Client: The site is a mostly helical patch where small, greasy side chains lie among charged ones. How does a nanobody cover the nonpolar surface without stranding a charge? The target is a large ribosomal subunit protein bL12 C-terminal domain-containing protein.

Target sequence: MEAQYFELICDEPPYSVVLTAMGARRVDVWQALRRLTGLSLWRSKELTRHLPVTIFDDVARETADAAVAVLQAAGAGAERREGPPRLLGAQREPTA

Starting nanobody: QVQLQESGGGLVQAGGSLRLSCAASGSIDDLDLEGWYRQAPGKQRELVAVIYDFFPHYADSVKGRFTISRDNAKNTVYLQMDSLRPEDTAVYYCNALMFGITGKTYWGQGTQVTVSS

Folding the sequences together gives this model.
């Protein structure tokens, strides 16, 4: 009946969520990160020591948009980015 | 495993109201970040509202008209939709994230909302 359930083996599209600024309400941002990531509060605070920081990688567009919304509601700057640029061999050696 | 079941969709005249419900069942004891998304024909599914730890966030197109809320005793998330417009016509999906965003995500099968002019 279930399916492996809902999204089990579906690949996530290559979106990421980047926290770009803390804003004035740092505790609210740490709490939002804890809720979003499942990390301890201590680990969530560690994530914010060096901005910008990627909070999630390789997630669906809808998931990224929800995470950005949550972080922005807590007062942070955050953005969805389409996945990291592919570093194919050609890009590794751009010769003109 | 988590199962989500939407209900409350239907046909309504412009200016009317509907309340959508999303009941969760299964292994639901952990953190829930929940949201409502909608997909109109020919368009990408878009965020309508999300709620975490009792704080809602809304897409600009629905602010002031829609309200998301959660009843923890019933494990149900609601989307109250007021002042409905024909452009709100879509299939509405609820979504839940367990164990943070990098954990599992769950979708309901959707409920149709049709707003006639």
């Amino acid at each position: 009946m279930e399916a492996q359930y809902f999204e089990l083996i579906c690949d996530e599209p290559p979106y990421s969520v980047v926290l770009t600024a803390m804003g004035a309400r740092r505790v609210d941002v740490w709490q939002a990160l804890r809720r979003l990531t499942g990390l301890s509060l201590w680990r969530s605070k560690e994530l914010t020591r060096h901005l910008p920081v990627t909070i999630f990688d390789d997630v669906a567009r809808e998931t990224a948009d929800a995470a950005v919304a949550v972080l922005q509601a807590a007062g942070a700057g955050a953005e969805r980015r389409e996945g990291p640029p592919r570093l194919l061999g050609a890009q590794r050696e751009p010769t003109a | 495993q988590v199962q989500l079941q939407e209900s409350g969709g239907g046909l309504v005249q412009a200016g009317g109201s509907l309340r959508l419900s999303c009941a969760a069942s299964g292994s639901i004891d952990d953190l829930d970040l929940e949201g409502w998304y909608r997909q109109a024909p020919g368009k990408q599914r878009e965020l309508v509202a999300v709620i975490y730890d009792f704080f809602p966030h809304y897409a600009d197109s629905v602010k002031g008209r829609f309200t998301i809320s959660r009843d923890n005793a019933k494990n149900t998330v609601y989307l109250q939709m007021d002042s409905l417009r024909p452009e709100d016509t879509a299939v509405y999906y609820c979504n839940a994230l367990m164990f943070g965003i990098t954990g599992k995500t769950y979708w309901g099968q959707g409920t149709q909302v049709t707003v006639s002019s």

Consultant: The structures and outcomes here are computed predictions, judged at the interface, and none is a measurement. Numbering runs sequentially along each chain, with no antibody scheme.

At the start, the binder's framework holds the charged end of a target helix. R45 forms a salt bridge with target E62 and a backbone hydrogen bond to R61. Y37 hydrogen-bonds to the E62 backbone, while W107 rests against E62 and Q44 against R61. In the binder's loops, L33 and Y52 meet target V70, H57 meets A69, and L97 meets T63. Binder I101 pairs its backbone with target L36 and also touches F56, T63 and A67.

Client: What does F99→L do in the binder's CDR3?

Consultant: The modelled interface deteriorates. F99 has no consistent target contact, and the leucine variant cannot be placed with confidence, so the contacts offer no explanation.

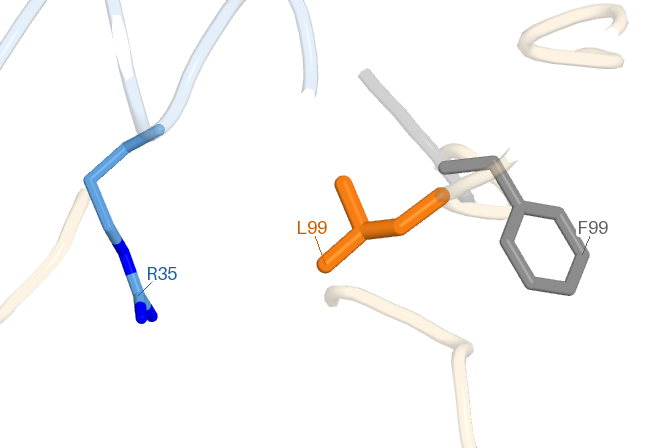
F99→L overlaid on the earlier pose near target R35, with the old side chain gray, the new one orange and the target blue. Only one of the repeated predictions is pictured each time, with dashes for its possible hydrogen bonds; the discussion ignores those that don't recur across predictions.

Client: And Y52→R, in CDR2?

Consultant: It makes the modelled interface deteriorate. The tyrosine lies against target V70, whereas the arginine variant has no reliable pose. A positive charge plausibly suits that nonpolar surface poorly.

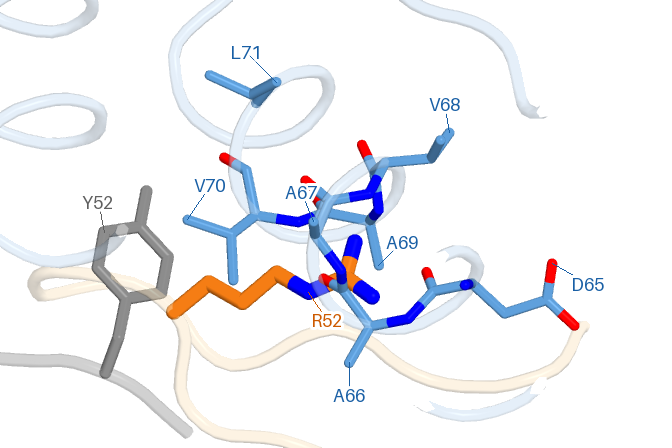
Y52→R overlaid on the earlier pose beside target residues D65 through L71.

Client: What about F99→Y?

Consultant: The modelled interface deteriorates. Tyrosine only adds a hydroxyl to a ring with no stable target contact, yet the pose becomes uncertain, leaving the cause open.

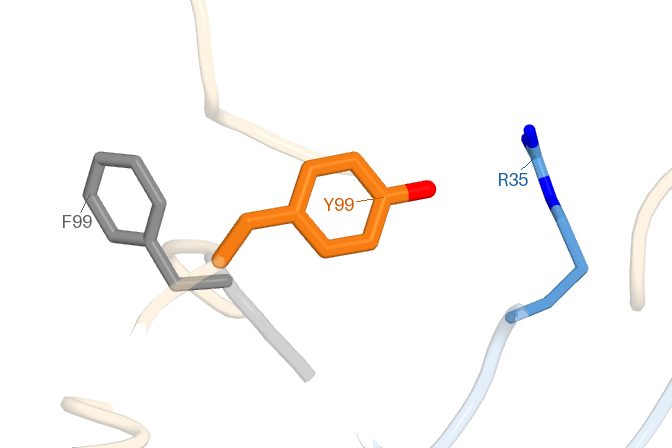
F99→Y overlaid on the earlier pose near target R35.

Client: How does L31→H fare in CDR1?

Consultant: The modelled interface is essentially unchanged. Neither side chain keeps hold of the target, and the starting design remains the running best.

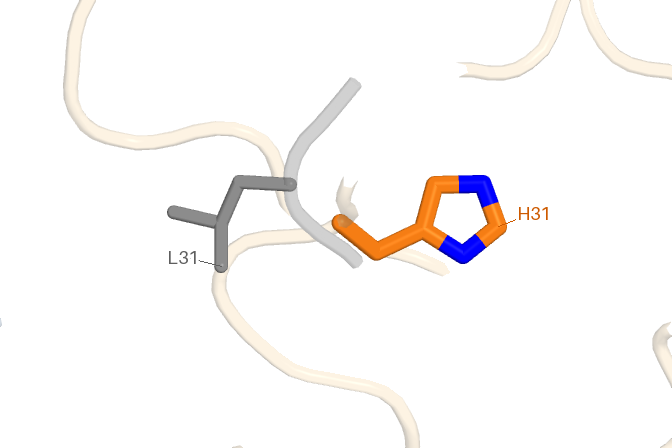
L31→H with the old binder overlaid on the new pose and no target residue close enough to draw.

Client: Suppose we combine V50→T + L97→T + K104→Y.

Consultant: Together they make the modelled interface deteriorate, with no trustworthy pose. Beforehand, V50 in CDR2 grazes target A66 and A69. In CDR3, L97 rests on target T63 and K104 makes no lasting contact. The threonines may bring too much polarity to nonpolar contacts, but no edit can be blamed individually.

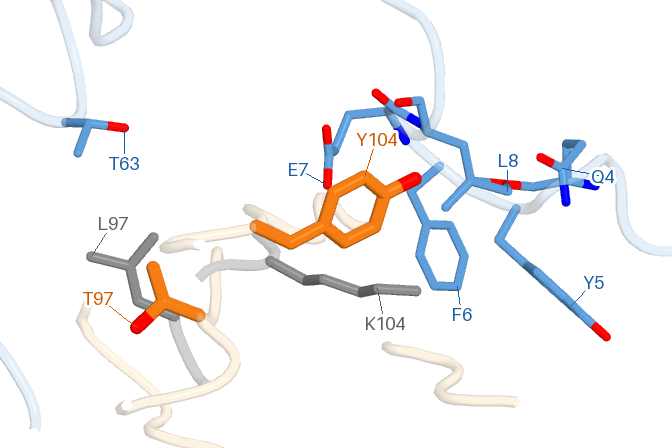
L97→T + K104→Y overlaid on the earlier pose, with target Q4 through L8 and T63.

Client: What happens with Y52→F?

Consultant: The modelled interface improves, and this becomes the running best. The pose shifts, and the ring, which touched target V70, now also reaches A32 and R35. Given the arginine result, I infer that this spot prefers a plain hydrophobic group to a polar or charged tip.

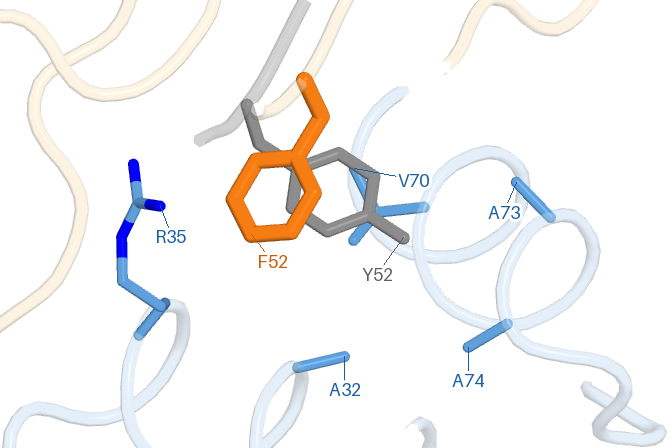
Y52→F with target A32, R35, V70, A73 and A74.

Client: And H57→Y, further along CDR2?

Consultant: The modelled interface improves, so the edit is carried forward. Histidine touches target A69 and Q72, hydrogen-bonding to the latter. Tyrosine instead lies across A69, V70 and A73 as the pose moves again. Binder L47 gains target A66, F52 gains L36, and F99 gains T63. The benefit may owe more to this resettling than to the ring's own contacts.

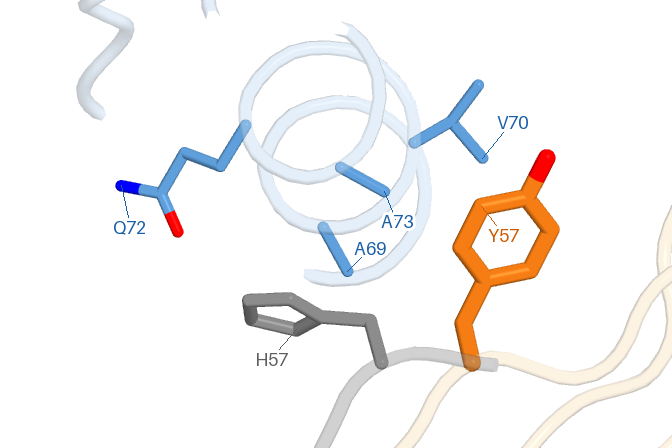
H57→Y with target A69, V70, Q72 and A73.

Client: What does L31→N do?

Consultant: Here the modelled interface deteriorates. Neither residue steadily touches the target, but binder L47 loses target A66, suggesting an indirect effect.

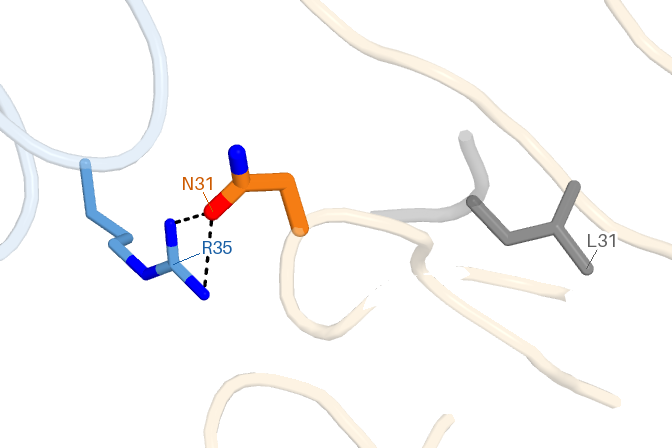
L31→N near target R35, with the old binder overlaid on the new pose.

Client: How about F99→D?

Consultant: The modelled interface deteriorates sharply. In the running best, F99 now nestles among target L36, F56, T63 and A67, while the aspartate variant has no dependable pose. Burying a carboxylate in that largely nonpolar hollow would probably cost hydration with little in return.

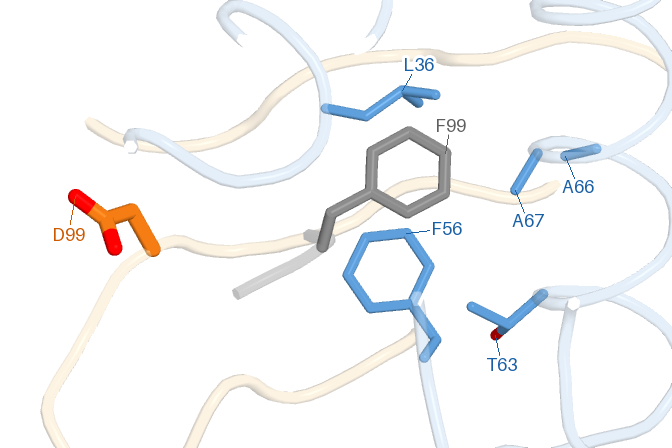
F99→D overlaid on the earlier pose, with target L36, F56, T63, A66 and A67.

Client: What comes of F55→I + T105→N?

Consultant: The pair improves the modelled interface and joins the running best. In CDR3, T105 only brushes target T63, whereas asparagine's amide hydrogen-bonds to it. Position 55 in CDR2 has no regular contact either way, and binder Y57 loses target A69. The new bond is a plausible cause, though neither edit is tested alone.

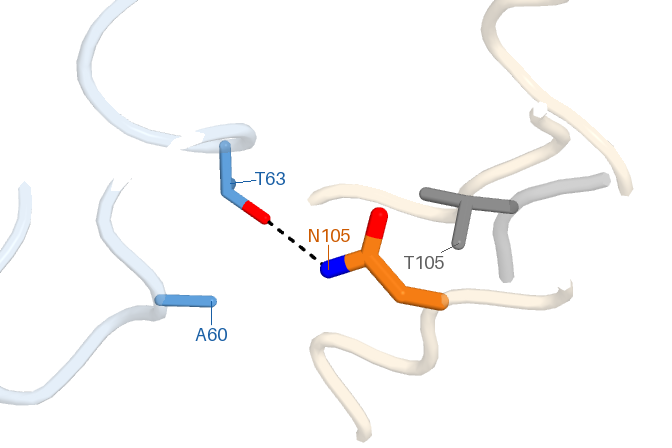
T105→N with target A60 and T63.

Client: And L31→N on this background?

Consultant: The modelled interface deteriorates markedly. Position 31 still has no steady target contact, and binder L47 and Y57 actually gain target D65 and A69, respectively. The contacts don't account for the loss.

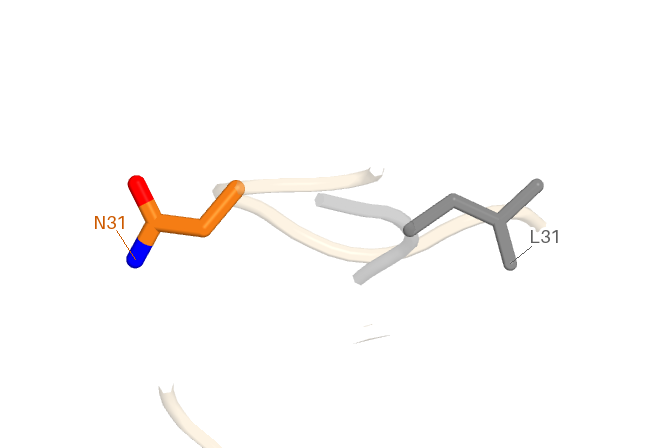
L31→N with the old binder overlaid on the new pose and no target residue within drawing range.

Client: What about L33→I + F99→L + G100→A?

Consultant: With these the modelled interface improves, and all enter the running best. In CDR1, I33 sits against target A66, which leucine only skimmed. L99 keeps target L36 but gives up the ring's contacts with F56, T63 and A67, and A100 loses glycine's faint touch on F56. Elsewhere, binder F52 gains a backbone hydrogen bond to target R35, L47 gains D65, and Y57 regains A69.

F99→L alone was unfavorable in the starting design, so its effect may depend on the surroundings, or its companions may outweigh it. Credit belongs to the set.

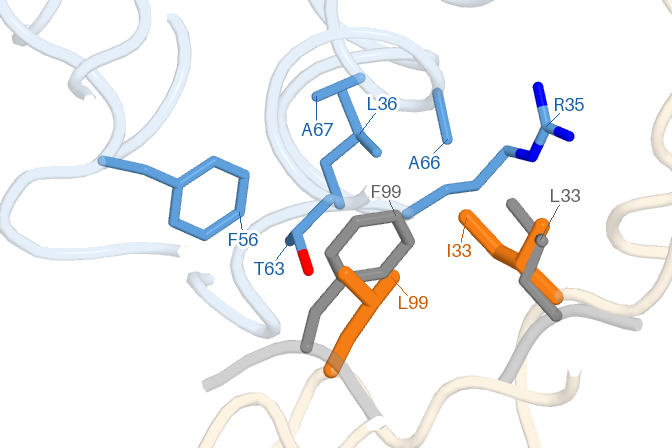
F99→L + L33→I with target R35, L36, F56, T63, A66 and A67.

Client: How does L31→N fare with those in place?

Consultant: Again the modelled interface deteriorates severely, with no steady target contact before or after. Since histidine was tolerated in the starting design, polarity alone is an incomplete explanation. Asparagine may alter the shape of CDR1, but that is conjecture.

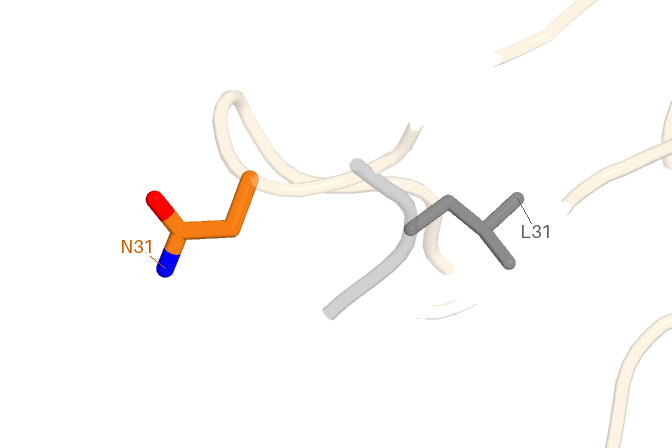
L31→N with the old binder overlaid on the new pose and no target residue near enough to show.

Client: What does P56→I do in CDR2?

Consultant: It causes the modelled interface to deteriorate. Proline has no persistent target contact, and isoleucine just grazes target A73. Binder I55 gains target V70, but L47 loses A66, and both F52 and Y57 lose hydrogen bonds to target R35. Proline's restricted backbone may hold the loop in a useful shape.

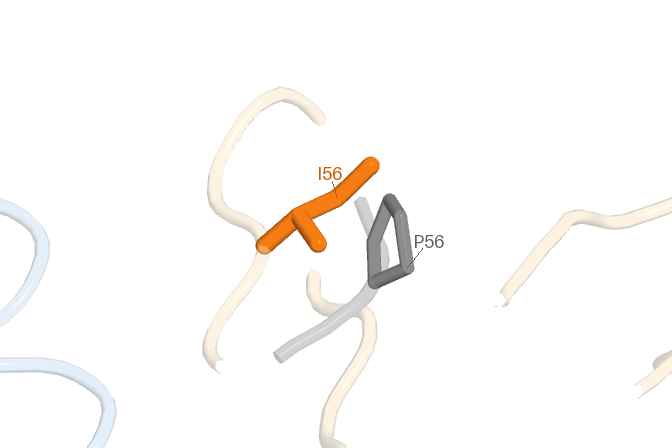
P56→I, with no target residue close enough to draw.

Client: And D32→W, in CDR1?

Consultant: The modelled interface deteriorates substantially. Neither side chain settles on the target. Binder L31 picks up target R35, while F52 loses its backbone bond to it. The bulky ring may disturb nearby loops, though these contacts hardly explain so large a change.

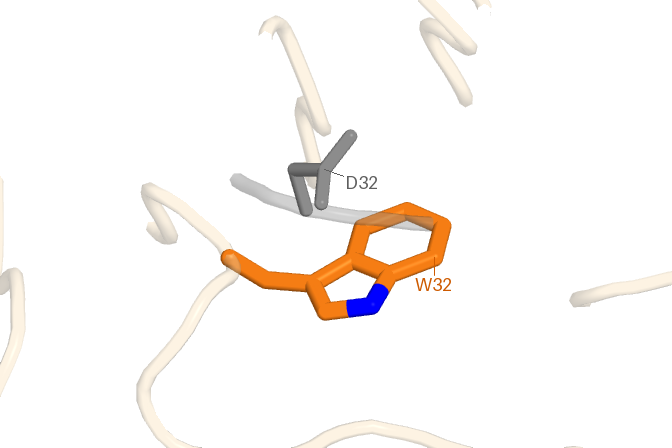
D32→W, with no target residue within drawing range.

Client: What happens with Y57→A?

Consultant: The modelled interface holds about level, and the running best stands. Tyrosine hydrogen-bonds to target R35 and covers A69, V70 and A73, while alanine keeps only A69. Binder L47 gains target A69, and F52 loses its backbone bond to R35. The ring and those bonds therefore look dispensable here, which cautions against reading every contact as essential.

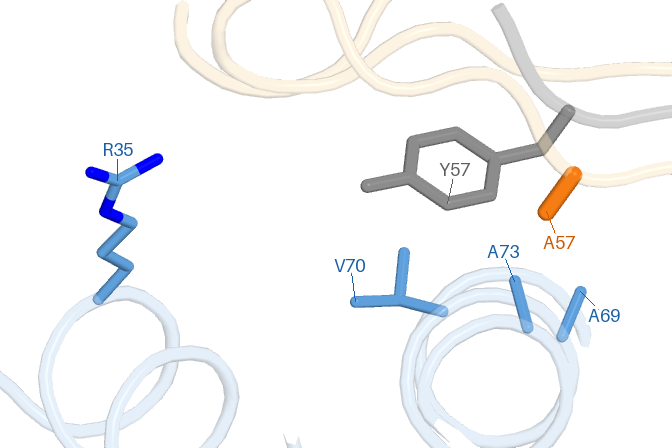
Y57→A with target R35, A69, V70 and A73.

Client: Which design is best overall?

Consultant: The one carrying L33→I + Y52→F + F55→I + H57→Y + F99→L + G100→A + T105→N. Its modelled interface is greatly improved over the start, although the prediction is only moderately confident.

Final nanobody: QVQLQESGGGLVQAGGSLRLSCAASGSIDDLDIEGWYRQAPGKQRELVAVIFDFIPYYADSVKGRFTISRDNAKNTVYLQMDSLRPEDTAVYYCNALMLAITGKNYWGQGTQVTVSS

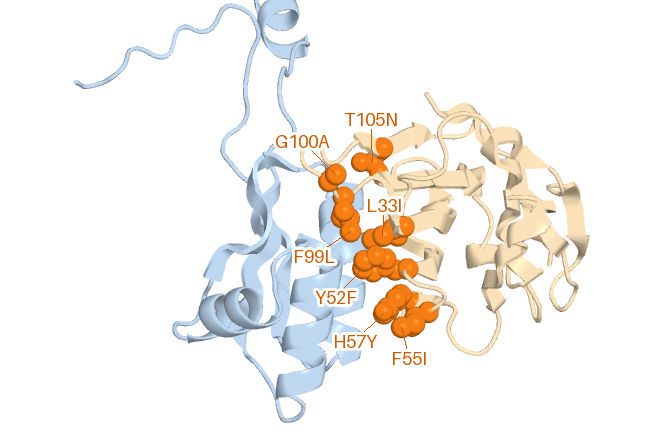
The whole final complex, with the target pale blue, the binder pale orange and side chains that differ from the start as orange spheres.

Client: So what does this target want from a binder?

Consultant: The predictions favor a nonpolar center with polar partners around it. Binder F52 supplies a plain aromatic ring against target R35, L36 and V70. Aliphatic side chains fill in nearby: binder I33 on target A66, L47 on D65 and A66, L97 on T63, and L99 on L36. Position 57 accepts tyrosine or alanine along the helix.

At the edges, binder R45 and D53 form salt bridges with target E62 and R35, respectively, and binder N105 hydrogen-bonds to T63. Binder Y37, Q44 and W107 still flank target R61 and E62. Apart from N105, these polar-edge residues are never varied, so their importance is inferred from contacts.

The predictions disfavor arginine at binder position 52, and aspartate or, in the starting design, tyrosine at 99. They also disfavor asparagine at 31, tryptophan at 32 and isoleucine at 56, so keep L31, D32 and P56 even though they make no steady contact with the target.